# Reading a minibinder interface, residue by residue

The target is a putative beta-lactamase-inhibitor-like PepSY-like domain-containing protein from Bacteroidota.

Target sequence: MKKIIFMLFAVTVISNTGWSQKLTADKIPATVQAAFKAKFPAATKVKWEKENKMEFEADFKFNGRKVSAGFDPNGKWLQTETEILVSALPEAVQASIKNHFANFKITDASSIQSGKKGNCFESEVKKGNESFDVLFTADGKILRQTKDTEDTHDEED

Starting binder: QYLSEEEYAAALKRILEKAQNPGNSELVIRELEELLKKVGSPEQQELVREIIQIFMAQAQKERAAQQ

This is the structural model for those sequences.
Amino acid sequence: MKKIIFMLFAVTVISNTGWSQKLTADKIPATVQAAFKAKFPAATKVKWEKENKMEFEADFKFNGRKVSAGFDPNGKWLQTETEILVSALPEAVQASIKNHFANFKITDASSIQSGKKGNCFESEVKKGNESFDVLFTADGKILRQTKDTEDTHDEED
Amino acid sequence: QYLSEEEYAAALKRILEKAQNPGNSELVIRELEELLKKVGSPEQQELVREIIQIFMAQAQKERAAQQ
């Protein structure tokens, strides 16, 4: 299962304008590499992407779980997203999904730790051709939702 | 005498903050080498050595770009 999008934390609720670019480690700033190694010393299977001009993202395994971590170009940690079981979502979040996305299937769940917002939860929900990435507080309040319908570009309005 | 876990984490963090300034790779390497002398855990020593290698590679790139 692929990680849920960092862009939801870094920019705007509906930012879908950046295409991530896979990078070899030698193209990642030394400050970012060092910050990553210091924060996740036992990380394995590390893959780097550039999410946008302001964010580098590592996808990796840490403590047996799929994890993503974002850093700015100076190596400042932005957030960590850890894949969790859908059943590990707080009950309030699961209820919120049932209420706001009736008949959608939960296809992905993550816990998110950030420097700005403490603990949040993100879930991908899908019904037919409709797919949303939804960010929640632990008590089920929707902070942001983004529709993913394979549009290649969305305008900055 | 070796740093506690908390002292080590704080020292490493401060060294890496200096790396945010462009061209500081050689300064950062020197400070990491001093930190390494104060670290008793084999795991921490290995981590510090790996970070030193990252900045050694960066310092090589910085010198090459100067020419």

All structures and binding changes here are computed predictions, not measurements.

## Helix 3 near target K37 and P41

The first candidate carries E43Q, on binder helix 3, where the glutamate has no lasting contact with the target. How does it change predicted binding?

Result: It boosts predicted binding, and E43Q enters the working design. Glutamine keeps roughly the same shape and drops the negative charge. It finds no steady partner either, so the contacts do not explain the gain.

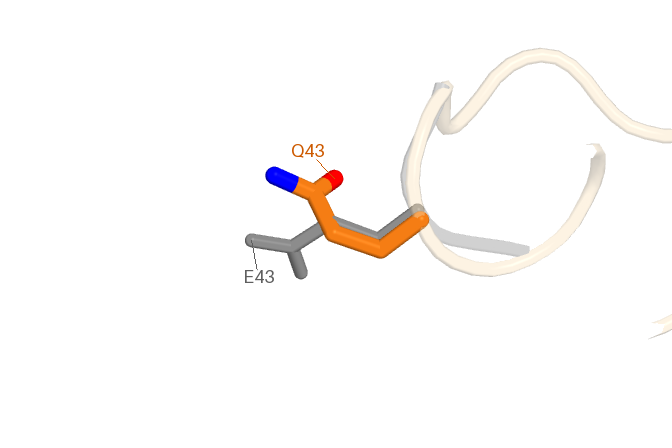
E43Q is shown with the old side chain gray and the new one orange; target residues are blue in close-ups, though none is near enough to draw here. The close-ups each come from a single predicted structure, whose polar contacts are dashed; the text goes by what most predictions agree on, which may be fewer bonds.

One turn along, binder L47 rests against target K37. True or false: relative to the working design, L47Y is expected to favor binding?

Result: False; it is predicted to disfavor binding strongly, and leucine stays. The binder can no longer be placed reliably on the target. A plausible reason is that tyrosine's long, rigid ring needs more room than this spot offers.

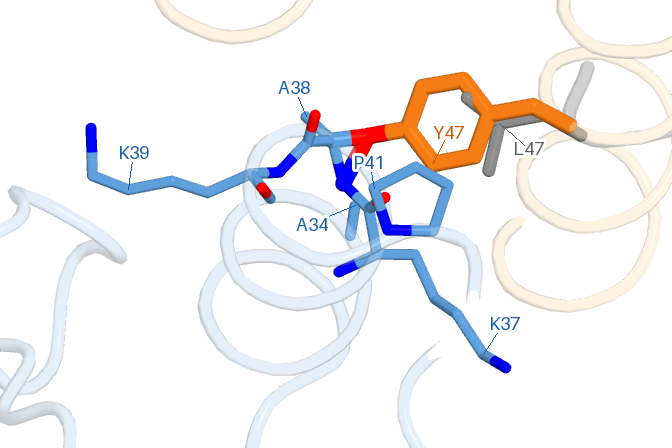
L47Y is shown with target A34, K37, A38, K39 and P41.

Binder E50 forms a salt bridge with target K37. What is your verdict on E50R: tighter, looser or the same predicted binding?

Result: Much looser, by prediction, so E50 is retained. No dependable bound arrangement emerges. Arginine puts a long, positively charged side chain beside a positively charged lysine, probably turning attraction into repulsion.

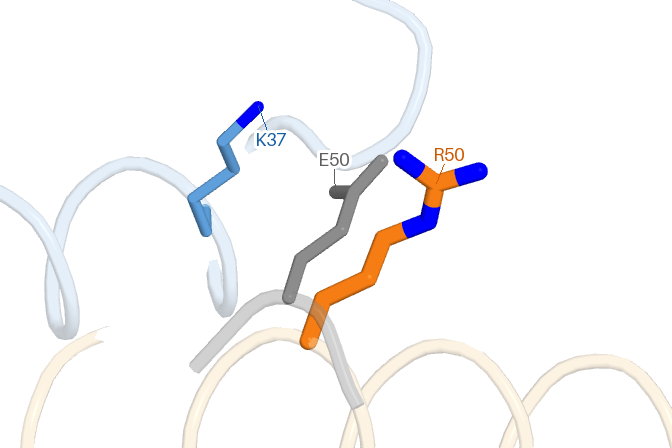
E50R is shown with target K37.

## Helix 1 and the target surface around A34

Binder L16, on helix 1, lies against target A34, while binder L47 meets target K37. How do L16Y and L47F together change predicted affinity?

Result: They probably lower it sharply, and neither is kept. The binder's position on the target becomes uncertain. Two aromatic rings may crowd a surface that accommodates leucines, as L47Y suggests, but this candidate cannot divide the blame between them.

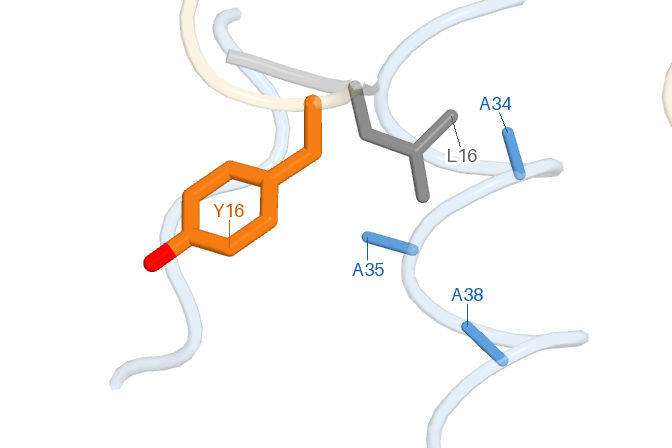
L16Y is shown with target A34, A35 and A38, the candidate overlaid on the earlier design's pose.

The next candidate pairs L16I with Q20N. Binder L16 touches target A34, and binder Q20 touches target N74, in a loop. Is predicted binding diminished?

Result: No; it is enhanced in the prediction, and both substitutions join the working design. Binder I16 still meets target A34. Binder N20 sits against target T31 and N74, hydrogen bonding to the threonine and to the asparagine's backbone. Elsewhere, binder K61 loses its hydrogen bond to the backbone of target D26.

Asparagine offers the same amide as glutamine on a shorter, less flexible arm, which may position it better for these partners. Since the substitutions arrive together, neither can take the credit alone.

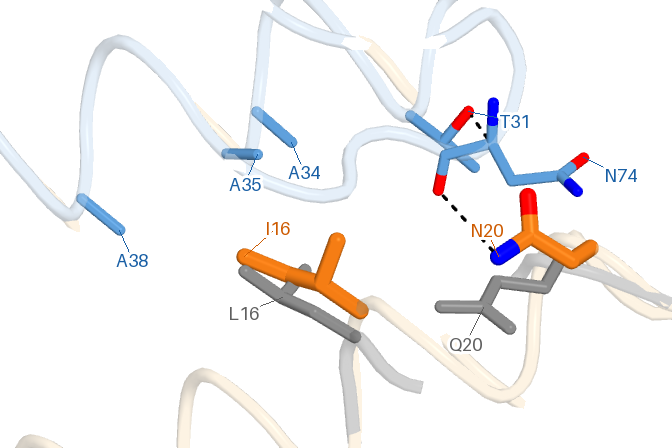
L16I and Q20N are shown with target T31, A34, A35, A38 and N74.

Binder I16 now leans on target A34. Briefly, what does I16V do to modelled binding?

Result: It erodes modelled binding severely, so isoleucine remains. The binder shifts, bringing its V16 against target A34, K37 and A38. Binder L12 loses a contact with target A38, and binder N20 loses both its packing against target T31 and its hydrogen bond to the backbone of target N74.

Valine is only one carbon smaller, but the helix may have to move to seat it. A residue can gain neighbors while the interface as a whole suffers.

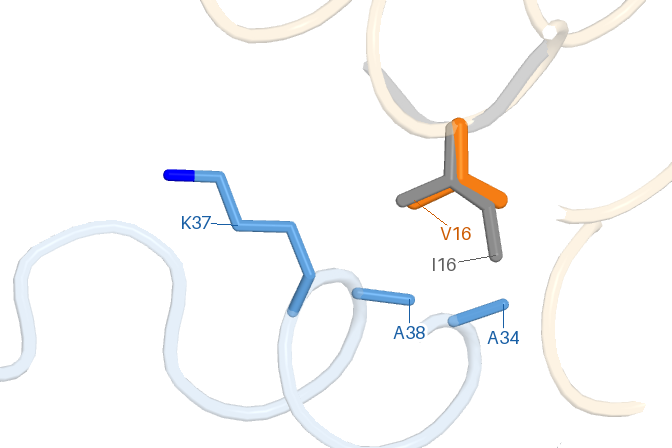
I16V is shown with target A34, K37 and A38, the old binder overlaid on the new pose.

Binder A19 only grazes target T31. True or false: A19G is predicted to favor binding over the working design?

Result: True; predicted binding improves, and G19 is carried forward. The glycine also just brushes target T31, and the differences lie elsewhere. Binder I16 gains contact with target T31, binder I51 reaches target A34, and binder K61 recovers its hydrogen bond to the backbone of target D26. Binder L12 parts from target A38.

Glycine usually costs a helix some stability, but removing the methyl group here may let the two surfaces settle together more comfortably.

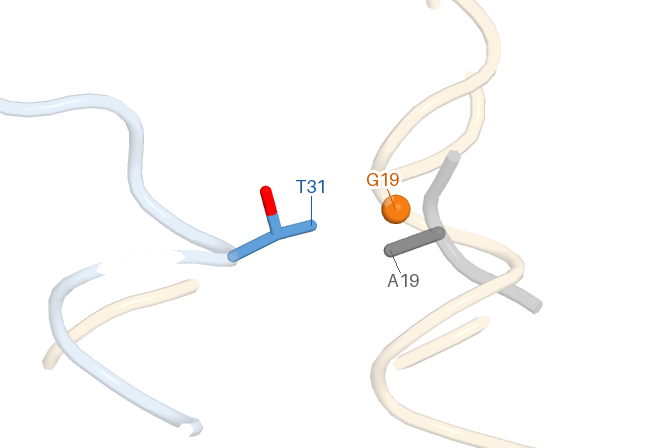
A19G is shown with target T31.

Binder I16 now contacts target T31 and A34, and binder Q58, on helix 3, contacts target A30. Do you expect tighter, looser or the same binding from I16V with Q58N?

Result: Far looser in the prediction, and both are set aside. Binder V16 hardly reaches target A34, while binder N58 has no consistent partner. Both side chains are shorter and seem to lose reach. I16V has already fared badly alone, so the cost of Q58N, if any, is unknown.

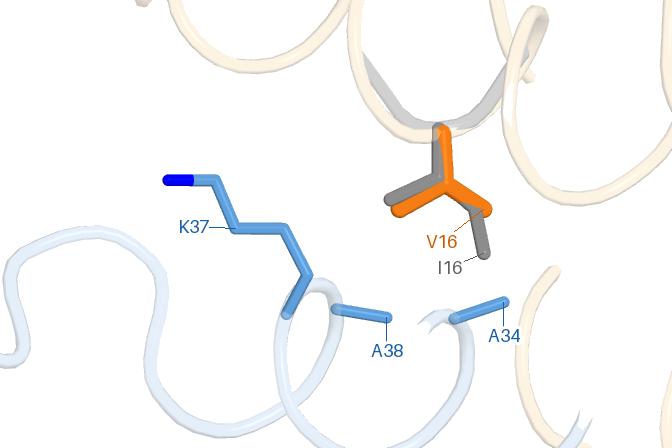
I16V is shown with target A34, K37 and A38, the old binder superimposed on the new pose.

## The outer stretches of helices 1 and 3

Binder A64, near the end of helix 3, makes no sustained contact with the target. How does A64E change computed affinity?

Result: It probably leaves it about unchanged, and the working design keeps alanine. The glutamate also stays out of contact, so its charge presumably faces water and matters little to the interface.

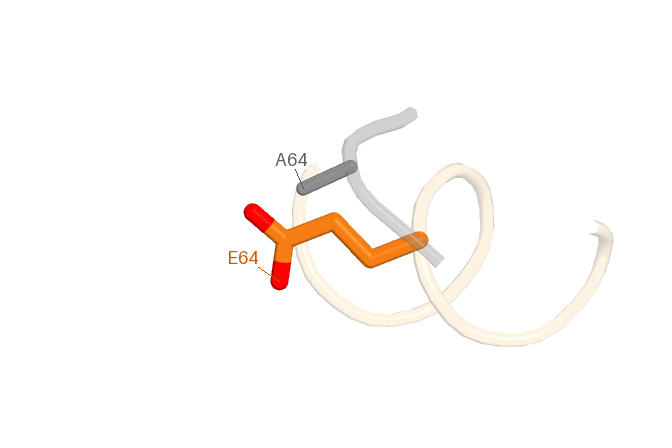
A64E is shown with no target residue close enough to draw.

Binder A9, on helix 1, likewise has no regular partner on the target. Is predicted binding diminished in the A9P candidate?

Result: No, predicted binding is essentially undiminished, though the substitution is not adopted. Proline makes no steady contact either. It lacks the backbone hydrogen that helical hydrogen bonds need, but any distortion here appears to spare the interface. That says little about the binder's own stability.

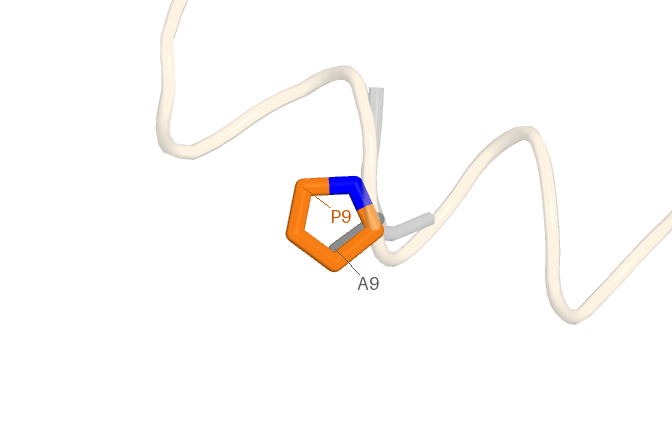
A9P is shown with no target residue in drawing range.

Binder K61 hydrogen bonds to the backbone of target D26. How does K61L change predicted binding?

Result: It leaves predicted binding much as it is, and lysine stays. Leucine's side chain cannot donate the hydrogen bond and finds no other lasting contact. A bond from a flexible lysine may be worth little when water can readily take its place.

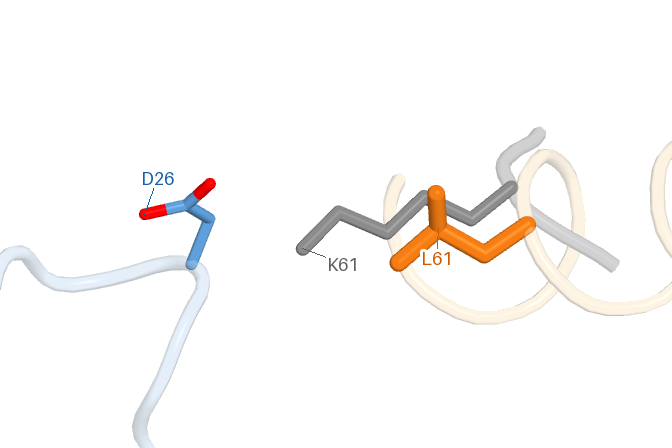
K61L is shown with target D26.

## Helix 3 along the target surface from A30 to P41

In the working design, binder L47 lies against target K37 and A38. True or false: L47T is expected to favor binding?

Result: True; computed binding improves, and T47 is adopted. Threonine only skims target K37, A38 and P41, but binder L12 regains target A38 and binder Q43 comes to rest against target P41.

The smaller side chain may allow its neighbors to approach the target. This reading also fits the poor showing of tyrosine at this position, and of the candidate containing phenylalanine there.

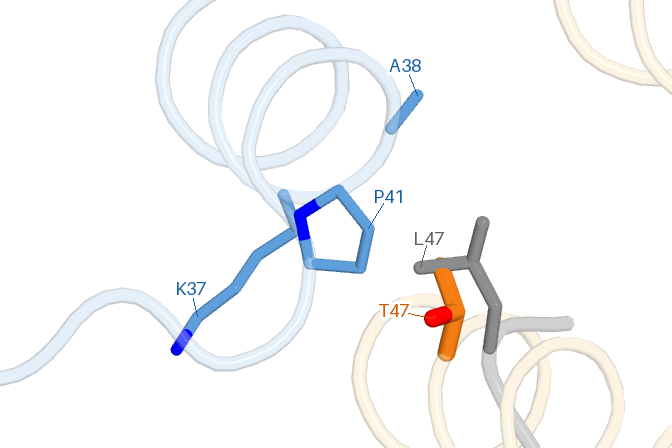
L47T is shown with target K37, A38 and P41.

Binder E50 still forms its salt bridge with target K37, and binder I51 nestles among target A34, K37 and A38. What is your verdict on E50R with I51F: tighter, looser or the same predicted binding?

Result: Much looser, as modelled, and neither substitution is retained. The prediction gives no trustworthy placement for the binder. E50R was damaging alone in an earlier design, so charge repulsion could be explanation enough. Phenylalanine might add crowding, but its effect is not isolated.

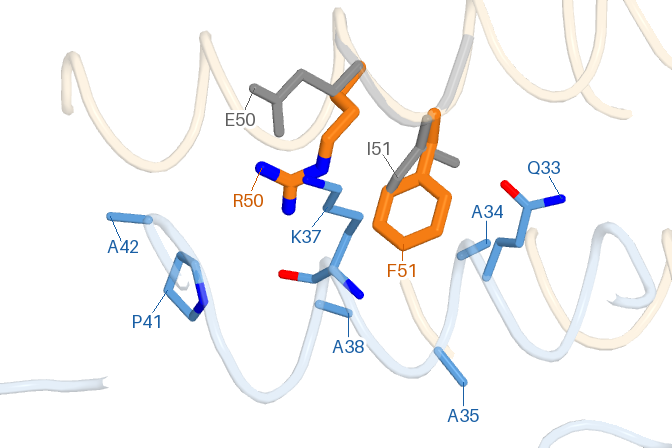
E50R and I51F are shown with target Q33, A34, A35, K37, A38, P41 and A42, the candidate overlaid on the earlier design's pose.

Binder Q43 now touches target P41, in a loop. How does Q43M change predicted affinity?

Result: It probably lowers it greatly, so glutamine stays. The binding arrangement becomes too uncertain to read contacts from. Methionine might seem a natural partner for a proline ring, and the known contacts do not explain the loss. Since glutamine also outperforms glutamate, the position may prefer a side chain that is polar but uncharged.

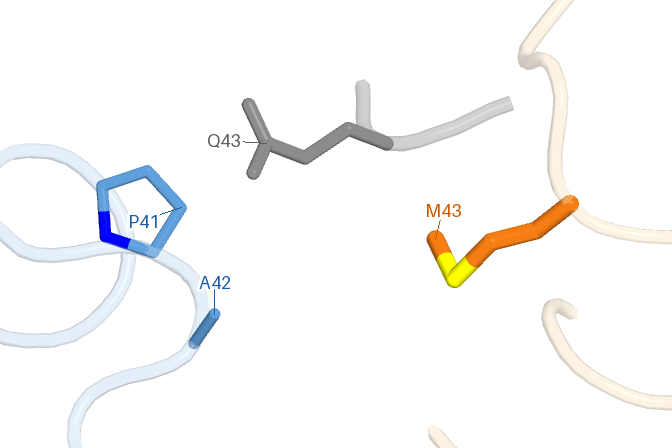
Q43M is shown with target P41 and A42, the candidate superimposed on the earlier design's pose.

Binder I54 sits against target A30 and Q33. Is modelled binding diminished in the I54V candidate?

Result: No, modelled binding is about the same, and the working design retains isoleucine. Valine keeps both partners and also touches target K37. Either branched hydrophobic side chain seems able to cover this patch. Compare binder position 16, where the very same substitution is costly: the value of one carbon depends on where it sits.

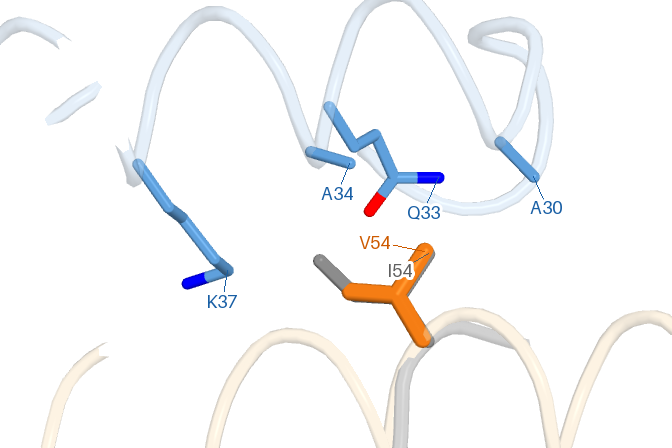
I54V is shown with target A30, Q33, A34 and K37.

Return to binder E50 and its salt bridge with target K37. Briefly, what does E50S do to predicted binding?

Result: It leaves predicted binding roughly as is, and E50 remains. Serine gives up the salt bridge but still touches target K37, and binder T47 now presses against that lysine too. The added packing may compensate, or the salt bridge may contribute little to begin with. Set beside E50R, this suggests that avoiding a large positive side chain matters more than supplying a negative one.

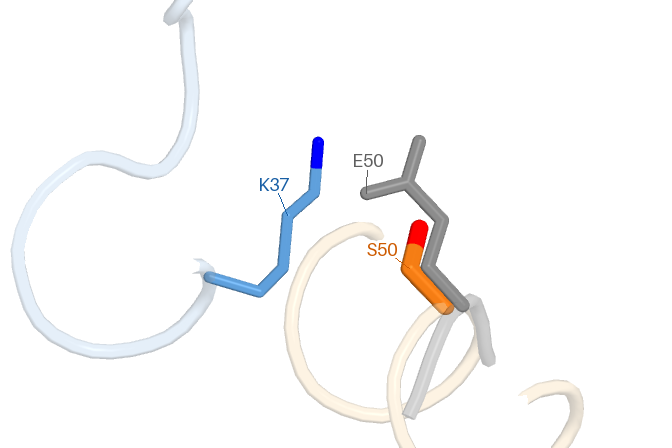
E50S is shown with target K37.

Binder I51 contacts target A34, K37 and A38, while binder F55 covers target A30, T31 and A34. True or false: I51L with F55K is predicted to favor binding?

Result: False; the pair is predicted to disfavor binding heavily and is dropped. No well-defined complex emerges. Lysine replaces a broad nonpolar ring with a charge that would be costly to bury against alanines, and leucine moves the branch point of a side chain within the interface. Either could contribute, and this candidate does not separate them.

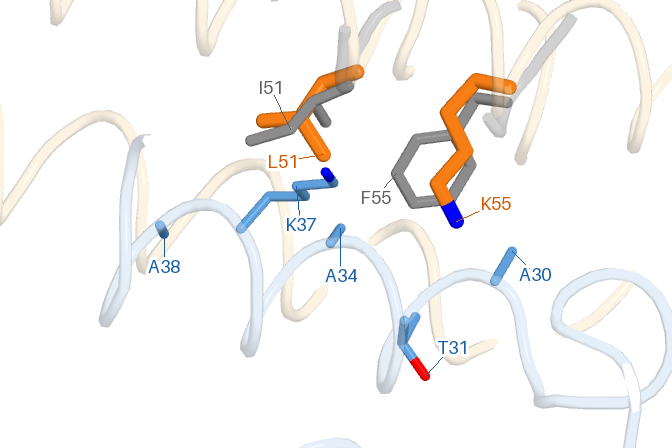
I51L and F55K are shown with target A30, T31, A34, K37 and A38, the candidate overlaid on the earlier design's pose.

## The whole interface

The best design overall carries L16I, A19G, Q20N, E43Q and L47T. Its predicted binding is far better than that of the starting binder, and its interface is modelled with confidence.

Final binder: QYLSEEEYAAALKRIIEKGNNPGNSELVIRELEELLKKVGSPQQQETVREIIQIFMAQAQKERAAQQ

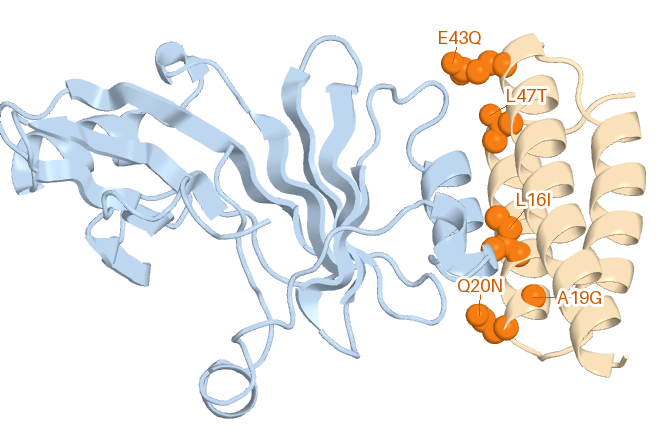
The final complex is shown with the target pale blue, the binder pale orange and the side chains that differ from the start as orange spheres.

What does this target want from a binder? The predictions favor a closely fitted hydrophobic surface over the target's helical A30, A34 and A38, whose small side chains let another helix come near. Binder L12, I16, I51, I54 and F55 supply that surface, with binder Q58 also touching target A30. Binder position 16 does much better with isoleucine than valine, whereas position 54 accepts either. The case for keeping binder I51 and F55 rests on their contacts and on paired substitutions only.

Around that patch, the predictions favor neutral amides and small residues. Binder N20, adopted together with I16, hydrogen bonds to target T31 and the backbone of target N74, while binder Q43 meets target P41. Glycine at binder position 19 and threonine at 47 appear to make room for their neighbors. Opposite target K37, binder position 50 does about equally well with glutamate or serine, and the substitutions tried at binder positions 9, 61 and 64 make little difference.

On the binder, the predictions argue against valine at 16, methionine at 43, tyrosine at 47 and arginine at 50. Less directly, they also discourage adding aromatic bulk to the hydrophobic patch or placing a charge within it.